On one loop of this target, a glutamate sits directly beside an aspartate, a small patch of negative charge. Close by, helices offer something quite different: valines, leucines and an isoleucine, all greasy. The target is odorant-binding protein 5 from Osmia, a genus of bees, and the binder is a nanobody. What should its loops present to a surface that is part acid, part oil?

Target sequence: MAVAINAEPDDVYLDLMKDQLIHCAKKNGLTEKTPKEIFYNELERGEEKASCLVECTMKLRSFIKDSKINLDNVQEFLKIVHADEPDLLKQKQKTAVDCFDKVKDIDGCKMAFSYVKCFMEN

Starting binder sequence: EVQLAESGGGLVEPGGSLRLSCAASGRTSGIYAMGWGRQAPGKQRELVATISLRGRTKYVDSVKGRFTISRDNAKNTVYLQMNSLKPEDTAVYYCNAKLIPPDGTKTDSWGQGTQVTVSS

Here is the predicted structure of the unmutated complex.
């Protein structure tokens, strides 16, 4: 069974980050894909170019600093996006912490991809 | 930079209706909510209706049941349907867009405003 990206919430995140995603896609040779195609296909494939696309995007959003997930910035982003949805905010903030713990011993493009995959699947 | 263009204001009798429109153009990525504020003479601007990217709406109590905010995501346009208008709704109505810049700092963008006058 294919794990669908959380359709409505994940679409909001993709829309908010689409300029960064498009920029990073061009940098990584993925010029013919939409933001949704990139996340949907790359969650399934785990390809090296896709992993580095995710890292590039997260760096531009300041979600990665010093080769680590910048959890404080991720949490501030979630507070802004989910300001009107306190129960969902609490759920997403917990997921962000849990997924941080799962990737703390890896780095680079693999860390970024694994973090986003963990966050989107939970 | 985002540009917000309001239209639809005017003079209307109490109990009447108006529909405001706001089109967003320019750098519209990063808009996570849109809305309408109003500023009556001598008062501070207040946000009266908002709509999120997921379509969740919020209203101040004074307009609940009378005003409806809606959004056309394909056009980056937000609408405010104002029914059962009262003299106290008289104000300049401003379109609002809430943006997340890359560094995570929130910013608001506001349009130039459109006058709504409710008078017999």
């Amino acid at each position: 069974m294919a794990v669908a990206i959380n359709a409505e919430p994940d679409d909001v995140y993709l829309d908010l980050m689409k300029d960064q995603l498009i920029h990073c896609a061009k940098k990584n040779g993925l010029t013919e894909k939409t933001p949704k195609e990139i996340f949907y296909n790359e969650l399934e494939r785990g390809e090296e170019k896709a992993s580095c696309l995710v890292e590039c995007t997260m760096k531009l959003r300041s979600f990665i600093k010093d080769s680590k997930i910048n959890l404080d910035n991720v949490q501030e982003f979630l507070k802004i996006v989910h300001a009107d949805e306190p129960d969902l905010l609490k759920q997403k903030q917990k997921t962000a912490v849990d997924c941080f713990d799962k990737v703390k011993d890896i780095d680079g493009c693999k860390m970024a991809f694994s973090y986003v995959k963990c966050f989107m699947e939970n | 930079e985002v540009q917000l263009a309001e239209s639809g204001g005017g003079l209307v009798e109490p109990g009447g209706s108006l529909r405001l429109s706001c089109a967003a153009s320019g750098r519209t990525s990063g808009i996570y909510a849109m809305g309408w504020g109003r500023q009556a003479p001598g008062k501070q601007r207040e946000l009266v209706a908002t709509i999120s990217l997921r379509g969740r709406t919020k209203y101040v109590d004074s307009v609940k049941g009378r005003f409806t905010i809606s959004r056309d995501n394909a056009k980056n346009t937000v609408y405010l349907q104002m029914n059962s208008l009262k003299p106290e709704d008289t104000a300049v109505y401003y379109c609002n867009a809430k943006l997340i810049p890359p560094d995570g700092t929130k910013t608001d963008s506001w349009g130039q405003g459109t006058q709504v006058t409710v008078s017999s």

Numbering is sequential along each chain. The acidic pair is Asp84 and Glu85 of the target. The structures are computed, and every change in binding reported here is a model's forecast rather than a laboratory observation. The starting design is the first incumbent, and the model finds no reliable placement for it on the target.

Trial 1. The third binding loop (CDR3) of the binder carries a proline at position 102. What follows from proline 102 to serine, which trades a rigid nonpolar residue for a small polar one?

Result: predicted binding is essentially unchanged, and the starting design stays the incumbent. Neither version has a dependable pose, so there are no contacts from which to explain the tie.

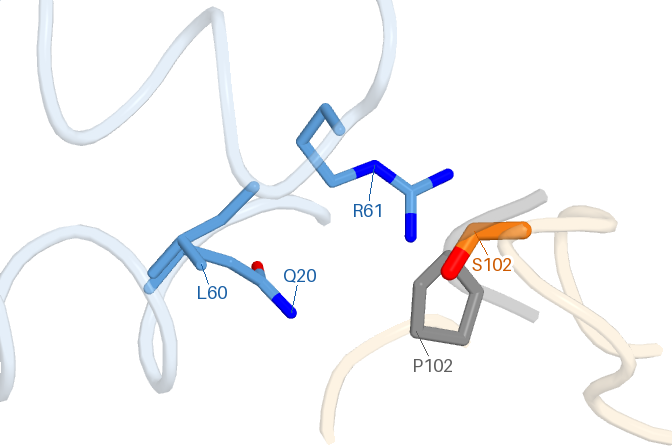
Proline 102 to serine, old side chain gray and new one orange, with target residues Gln20, Leu60 and Arg61 in blue. Each close-up shows one of several predicted models, with close polar atoms joined by dashes; the text goes by what most predictions agree on, which may be fewer bonds.

Trial 2. Position 29 lies in the first binding loop (CDR1). How does the design respond to serine 29 to tryptophan, a small polar side chain giving way to the largest aromatic one?

Result: the replacement is inferior by the score, so serine remains. The pose is unreliable before and after. The added bulk may be unwelcome, but no trusted contact shows it.

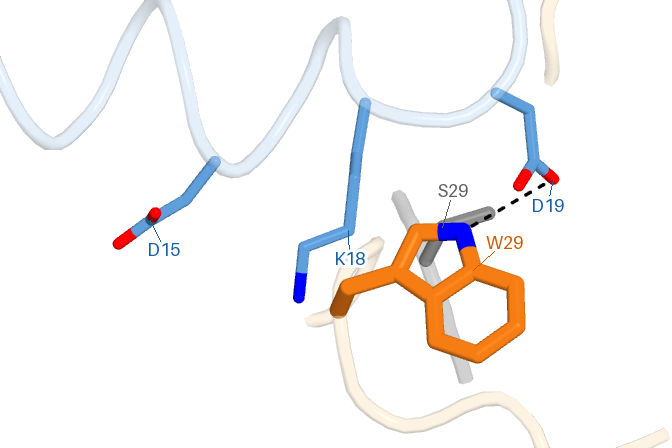
Serine 29 to tryptophan, with target residues Asp15, Lys18 and Asp19.

Trial 3. The same position can take a greasy side chain of middling size. What does serine 29 to isoleucine do?

Result: it is predicted to bind more weakly than the incumbent, which is still the starting design. Once more neither version is placed with confidence, and the contacts cannot say why.

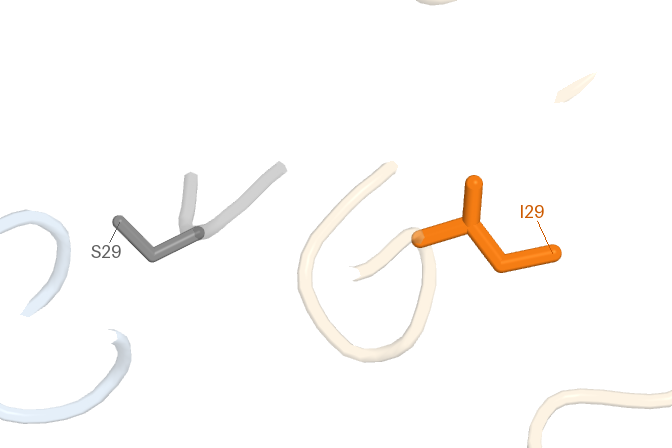
Serine 29 to isoleucine, with the old binder laid onto the new pose and no target residue close enough to be drawn.

Trial 4. Position 52 is in the second binding loop (CDR2). What happens with serine 52 to asparagine, which stays polar and uncharged but reaches further?

Result: predicted binding is stronger, and Asn52 is carried forward in a new incumbent. The serine had no reliable pose to read; the asparagine makes a slight contact with the target's Asp84. A longer polar side chain probably suits this acidic edge, though one light touch is thin evidence.

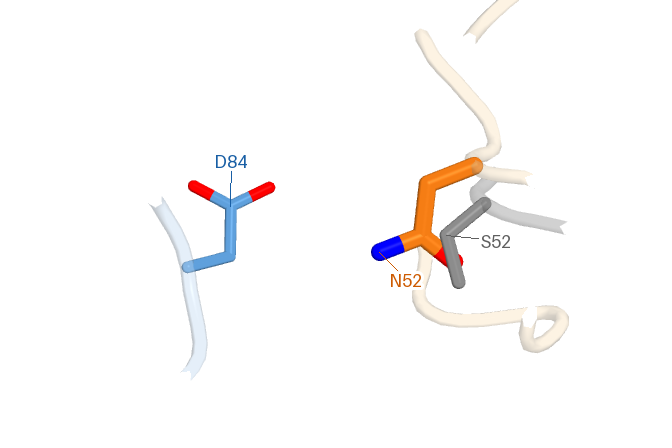
Serine 52 to asparagine, with target residue Asp84.

Trial 5. In the new incumbent, what is the effect of serine 29 to asparagine, again a longer polar side chain, this time in CDR1?

Result: this replacement is predicted to weaken binding, and Ser29 is kept. In the incumbent, Ser29 rests against the target's Lys18 and Asp19 and hydrogen-bonds to Asp19. With asparagine the model no longer finds a dependable pose. The extra size is a possible cause, since polarity is retained.

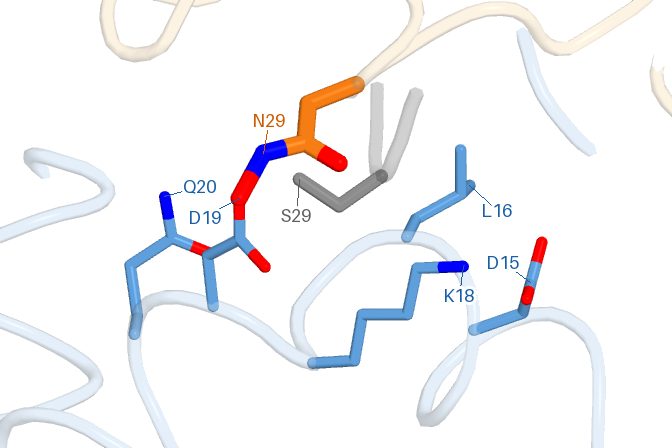
Serine 29 to asparagine, with target residues Asp15, Leu16, Lys18, Asp19 and Gln20.

Trial 6. Arginine 54 of CDR2 is long and positively charged. What if the side chain is removed altogether, arginine 54 to glycine?

Result: the design is inferior by the score, and the incumbent stands. Arg54 had been lying against the target's Glu85 and forming a salt bridge with it; the glycine version has no trustworthy pose. Losing a positive charge that faces an acid is the likely reason.

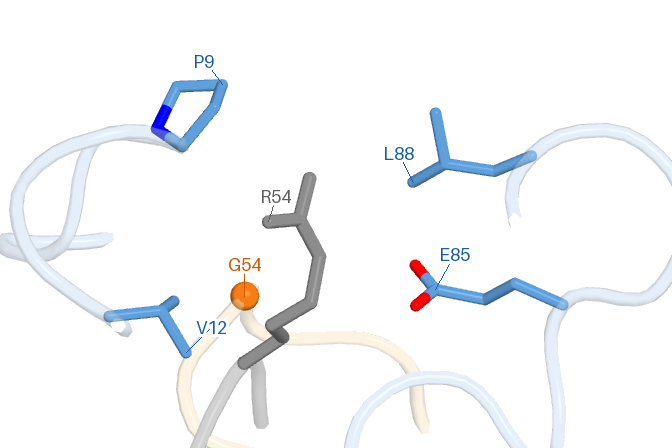
Arginine 54 to glycine, with target residues Pro9, Val12, Glu85 and Leu88.

Trial 7. Tyrosine 32 of CDR1 is aromatic. How does the binder fare with tyrosine 32 to glutamate, which puts a negative charge there?

Result: predicted binding is much weaker, and Tyr32 stays. The tyrosine nestles against Ile80 of the target, whereas the glutamate version has no pose the model trusts. A charged side chain is presumably a poor partner for a greasy isoleucine.

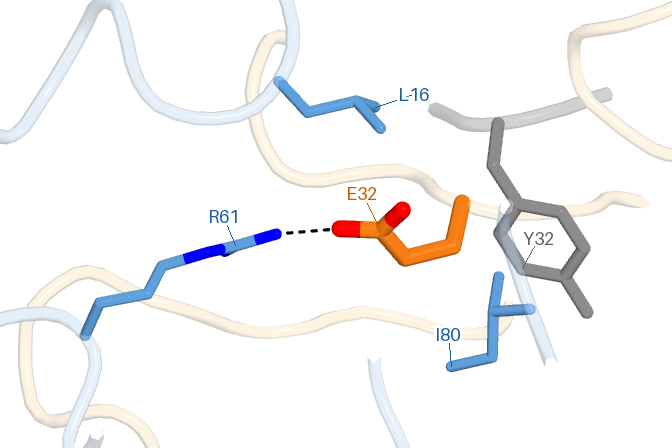
Tyrosine 32 to glutamate, with target residues Leu16, Arg61 and Ile80.

Trial 8. Does position 29 need its hydroxyl group? Serine 29 to alanine takes it away and leaves the side chain small.

Result: there is practically no change in predicted binding, and the incumbent keeps its serine. The hydrogen bond to the target's Asp19 disappears, and only light contact with Lys18 and Asp19 remains. That bond seems to count for little here, while small size may matter more: the three larger side chains tried at this position all score lower.

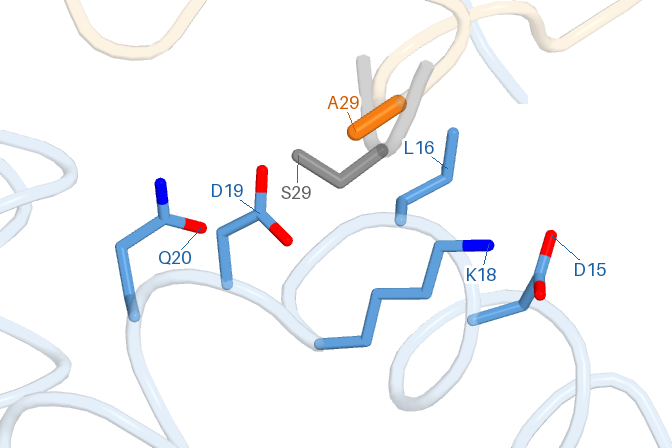
Serine 29 to alanine, with target residues Asp15, Leu16, Lys18, Asp19 and Gln20.

Trial 9. Leucine 53 of CDR2 is greasy. What does leucine 53 to isoleucine change, given that the two side chains are built from the same atoms in a different branching?

Result: the two versions come out about level, and Leu53 is retained. Both side chains pack against Val12 and Leu16 of the target. Elsewhere in the binder, Arg54 picks up a contact with Val12 and Ser29 loses one with Lys18. Equal size and greasiness plausibly explain the tie.

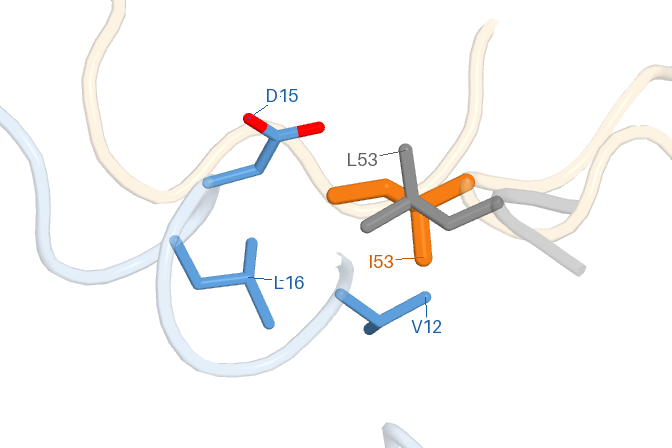
Leucine 53 to isoleucine, with target residues Val12, Asp15 and Leu16.

Trial 10. Lysine 106 in CDR3 is long and positively charged. What does lysine 106 to proline do, with its compact, nonpolar ring?

Result: it is predicted to strengthen binding, so Pro106 joins Asn52 in the new incumbent. Lysine and proline alike pack against the target's Ile80, and a nonpolar side chain is probably the better match for that neighbor. The binder's Asn52 also gains a hydrogen bond to Glu85, so the benefit may not all arise at position 106.

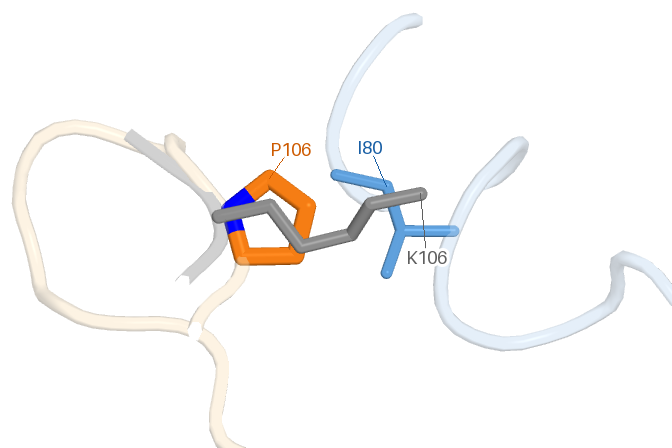
Lysine 106 to proline, with target residue Ile80.

Trial 11. Back at position 54, what comes of arginine 54 to serine, which leaves a short polar side chain without charge?

Result: the serine version is predicted to bind more weakly, and Arg54 remains. In this incumbent, the arginine packs against the target's Glu85 and Leu88 and keeps its salt bridge with Glu85. Serine manages only faint contacts with Ala7, Val12 and Glu85. As with glycine, the missing reach and charge are the likely cost.

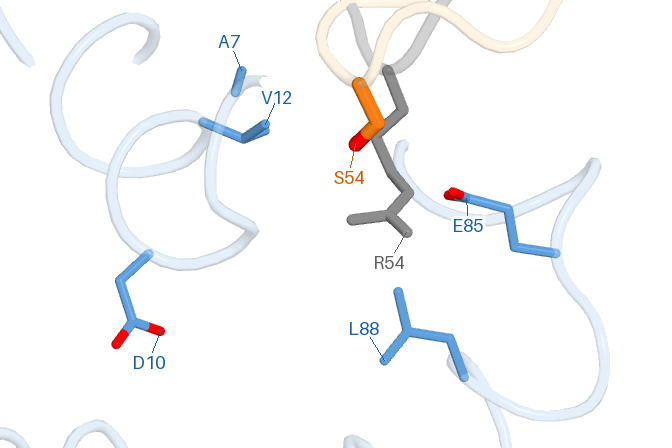
Arginine 54 to serine, with target residues Ala7, Asp10, Val12, Glu85 and Leu88.

Trial 12. If position 32 holds an aromatic residue, how does a larger one compare? The replacement is tyrosine 32 to tryptophan.

Result: it is inferior by the score, and by a wide margin; Tyr32 stays. Yet tryptophan keeps the contact with the target's Ile80 and adds one with Leu16. The listed contacts therefore do not explain the loss. Excess bulk is one possibility, but more contact is clearly not always better.

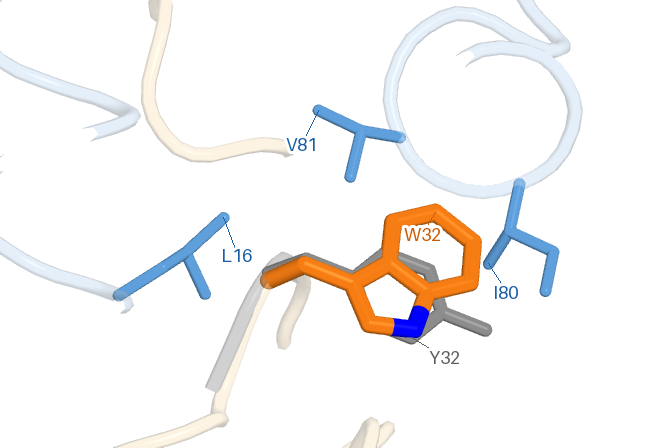
Tyrosine 32 to tryptophan, with target residues Leu16, Ile80 and Val81.

Trial 13. Position 53 can also take an aromatic ring. What does leucine 53 to phenylalanine do?

Result: predicted binding is far stronger, and Phe53 enters the incumbent alongside Asn52 and Pro106. Leucine touches the target's Val12 and Leu16; phenylalanine touches both and adds Tyr13, Val81 and His82. Its larger nonpolar surface probably covers more of this greasy patch. Meanwhile the binder's Arg54 gives up its contact and salt bridge with Glu85 and packs against Val12, so the gain comes despite that loss.

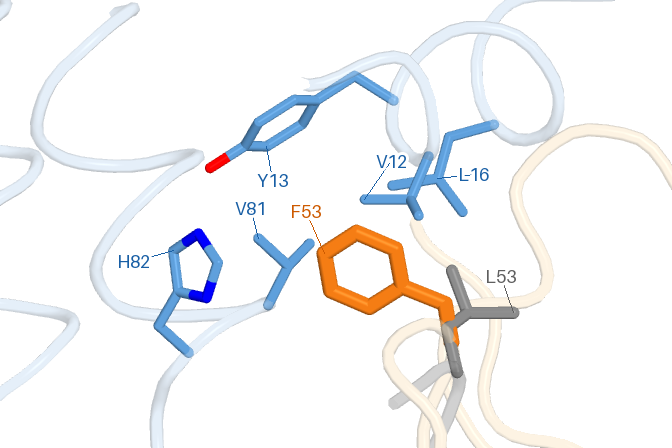
Leucine 53 to phenylalanine, with target residues Val12, Tyr13, Leu16, Val81 and His82.

Trial 14. Glycine 104 in CDR3 has no side chain. What follows from glycine 104 to valine, which adds a branched, greasy one?

Result: the design is predicted to bind much more weakly, and Gly104 is kept. Neither residue makes steady contact with the target. Arg54 regains its salt bridge with Glu85 but loses Val12, which hardly accounts for so large a drop. The added bulk may disturb the loop itself, though the contacts cannot confirm it.

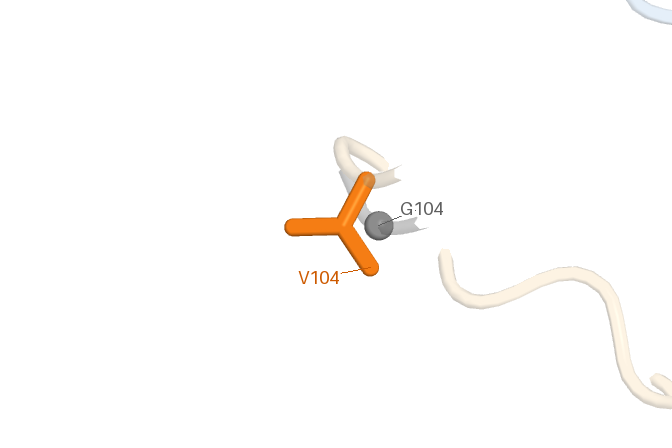
Glycine 104 to valine, with no target residue close enough to be drawn.

Trial 15. Arginine 56 is another positive residue in CDR2. How does arginine 56 to glutamine compare, being still polar but neutral?

Result: this replacement is predicted to weaken binding greatly, and Arg56 stays. Both side chains pack against the target's Glu85, so contact alone does not separate them; the lost positive charge beside an acid may. Other contacts shift too: Arg54 regains its salt bridge with Glu85 but leaves Val12, and Ser29 loses a hydrogen bond to the backbone of Asp19.

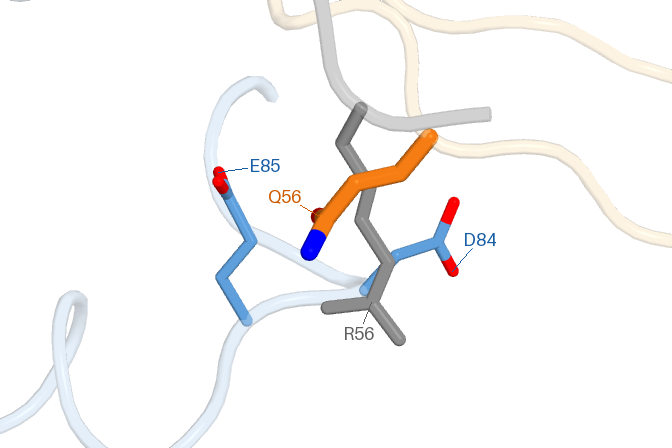
Arginine 56 to glutamine, with target residues Asp84 and Glu85.

Trial 16. Isoleucine 100 belongs to CDR3. What does isoleucine 100 to valine do, making the side chain slightly smaller but still greasy?

Result: predicted binding barely differs, and Ile100 is retained. Either residue packs against the target's Phe77 and Ile80, and either one's backbone hydrogen-bonds to Arg61. The similar chemistry fits the similar outcome.

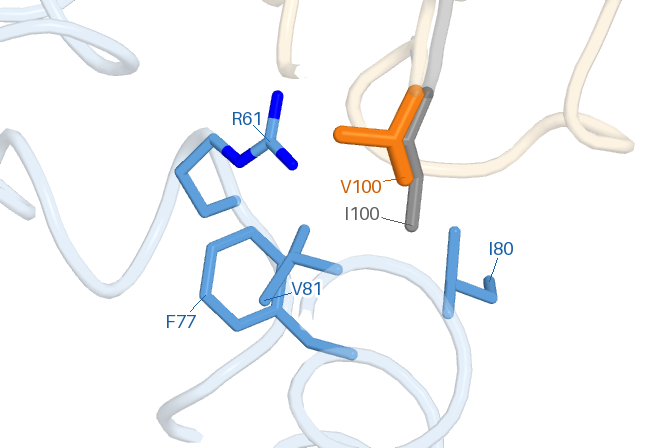
Isoleucine 100 to valine, with target residues Arg61, Phe77, Ile80 and Val81.

Trial 17. Position 52 now holds asparagine, near the acidic pair. What is the effect of asparagine 52 to lysine, which brings a positive charge?

Result: the lysine version is far inferior by the score, and Asn52 stays. The asparagine's hydrogen bond to the target's Glu85 is gone, and no reliable pose replaces it. Opposite charges would suggest a better match, so the contacts leave the size of this loss unexplained.

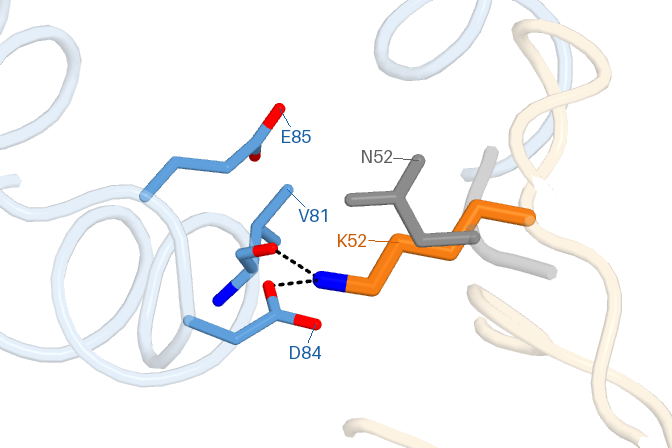
Asparagine 52 to lysine, with target residues Val81, Asp84 and Glu85.

The overall best is therefore the incumbent from trial 13, the starting design with Asn52, Phe53 and Pro106. It is predicted to bind far more tightly than the start, and its modelled pose is a confident one.

Final binder sequence: EVQLAESGGGLVEPGGSLRLSCAASGRTSGIYAMGWGRQAPGKQRELVATINFRGRTKYVDSVKGRFTISRDNAKNTVYLQMNSLKPEDTAVYYCNAKLIPPDGTPTDSWGQGTQVTVSS

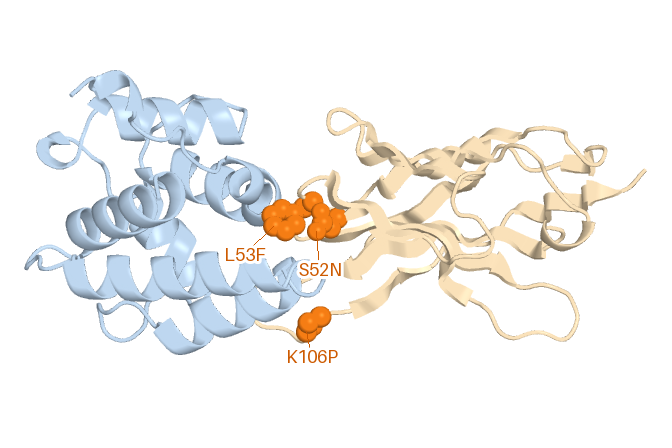
The whole final complex, target pale blue and binder pale orange, with the side chains that differ from the start as orange spheres.

What does this target want from a binder? The predictions favor a greasy center with positive charge around it. At position 53, a large aromatic side chain does best, spreading over Val12, Tyr13, Leu16, Val81 and His82. Tyrosine suits position 32, where both a charge and a bulkier ring cost dearly. Position 100 accepts isoleucine or valine against Phe77 and Ile80, and position 106 favors nonpolar proline over lysine.

Around that center, arginine is favored at 54 and 56. In the final model Arg54 forms a salt bridge with Asp10, having earlier paired with Glu85, while Arg56 packs against Glu85. Lys58 forms a salt bridge with Asp84, though no replacement tests it. Position 52 prefers asparagine, so more positive charge near the acids is not automatically better. Position 29 should stay small, and glycine should stay at 104, for reasons the contacts do not reveal. Position 102 tolerates serine, but that was tried only before a dependable pose existed.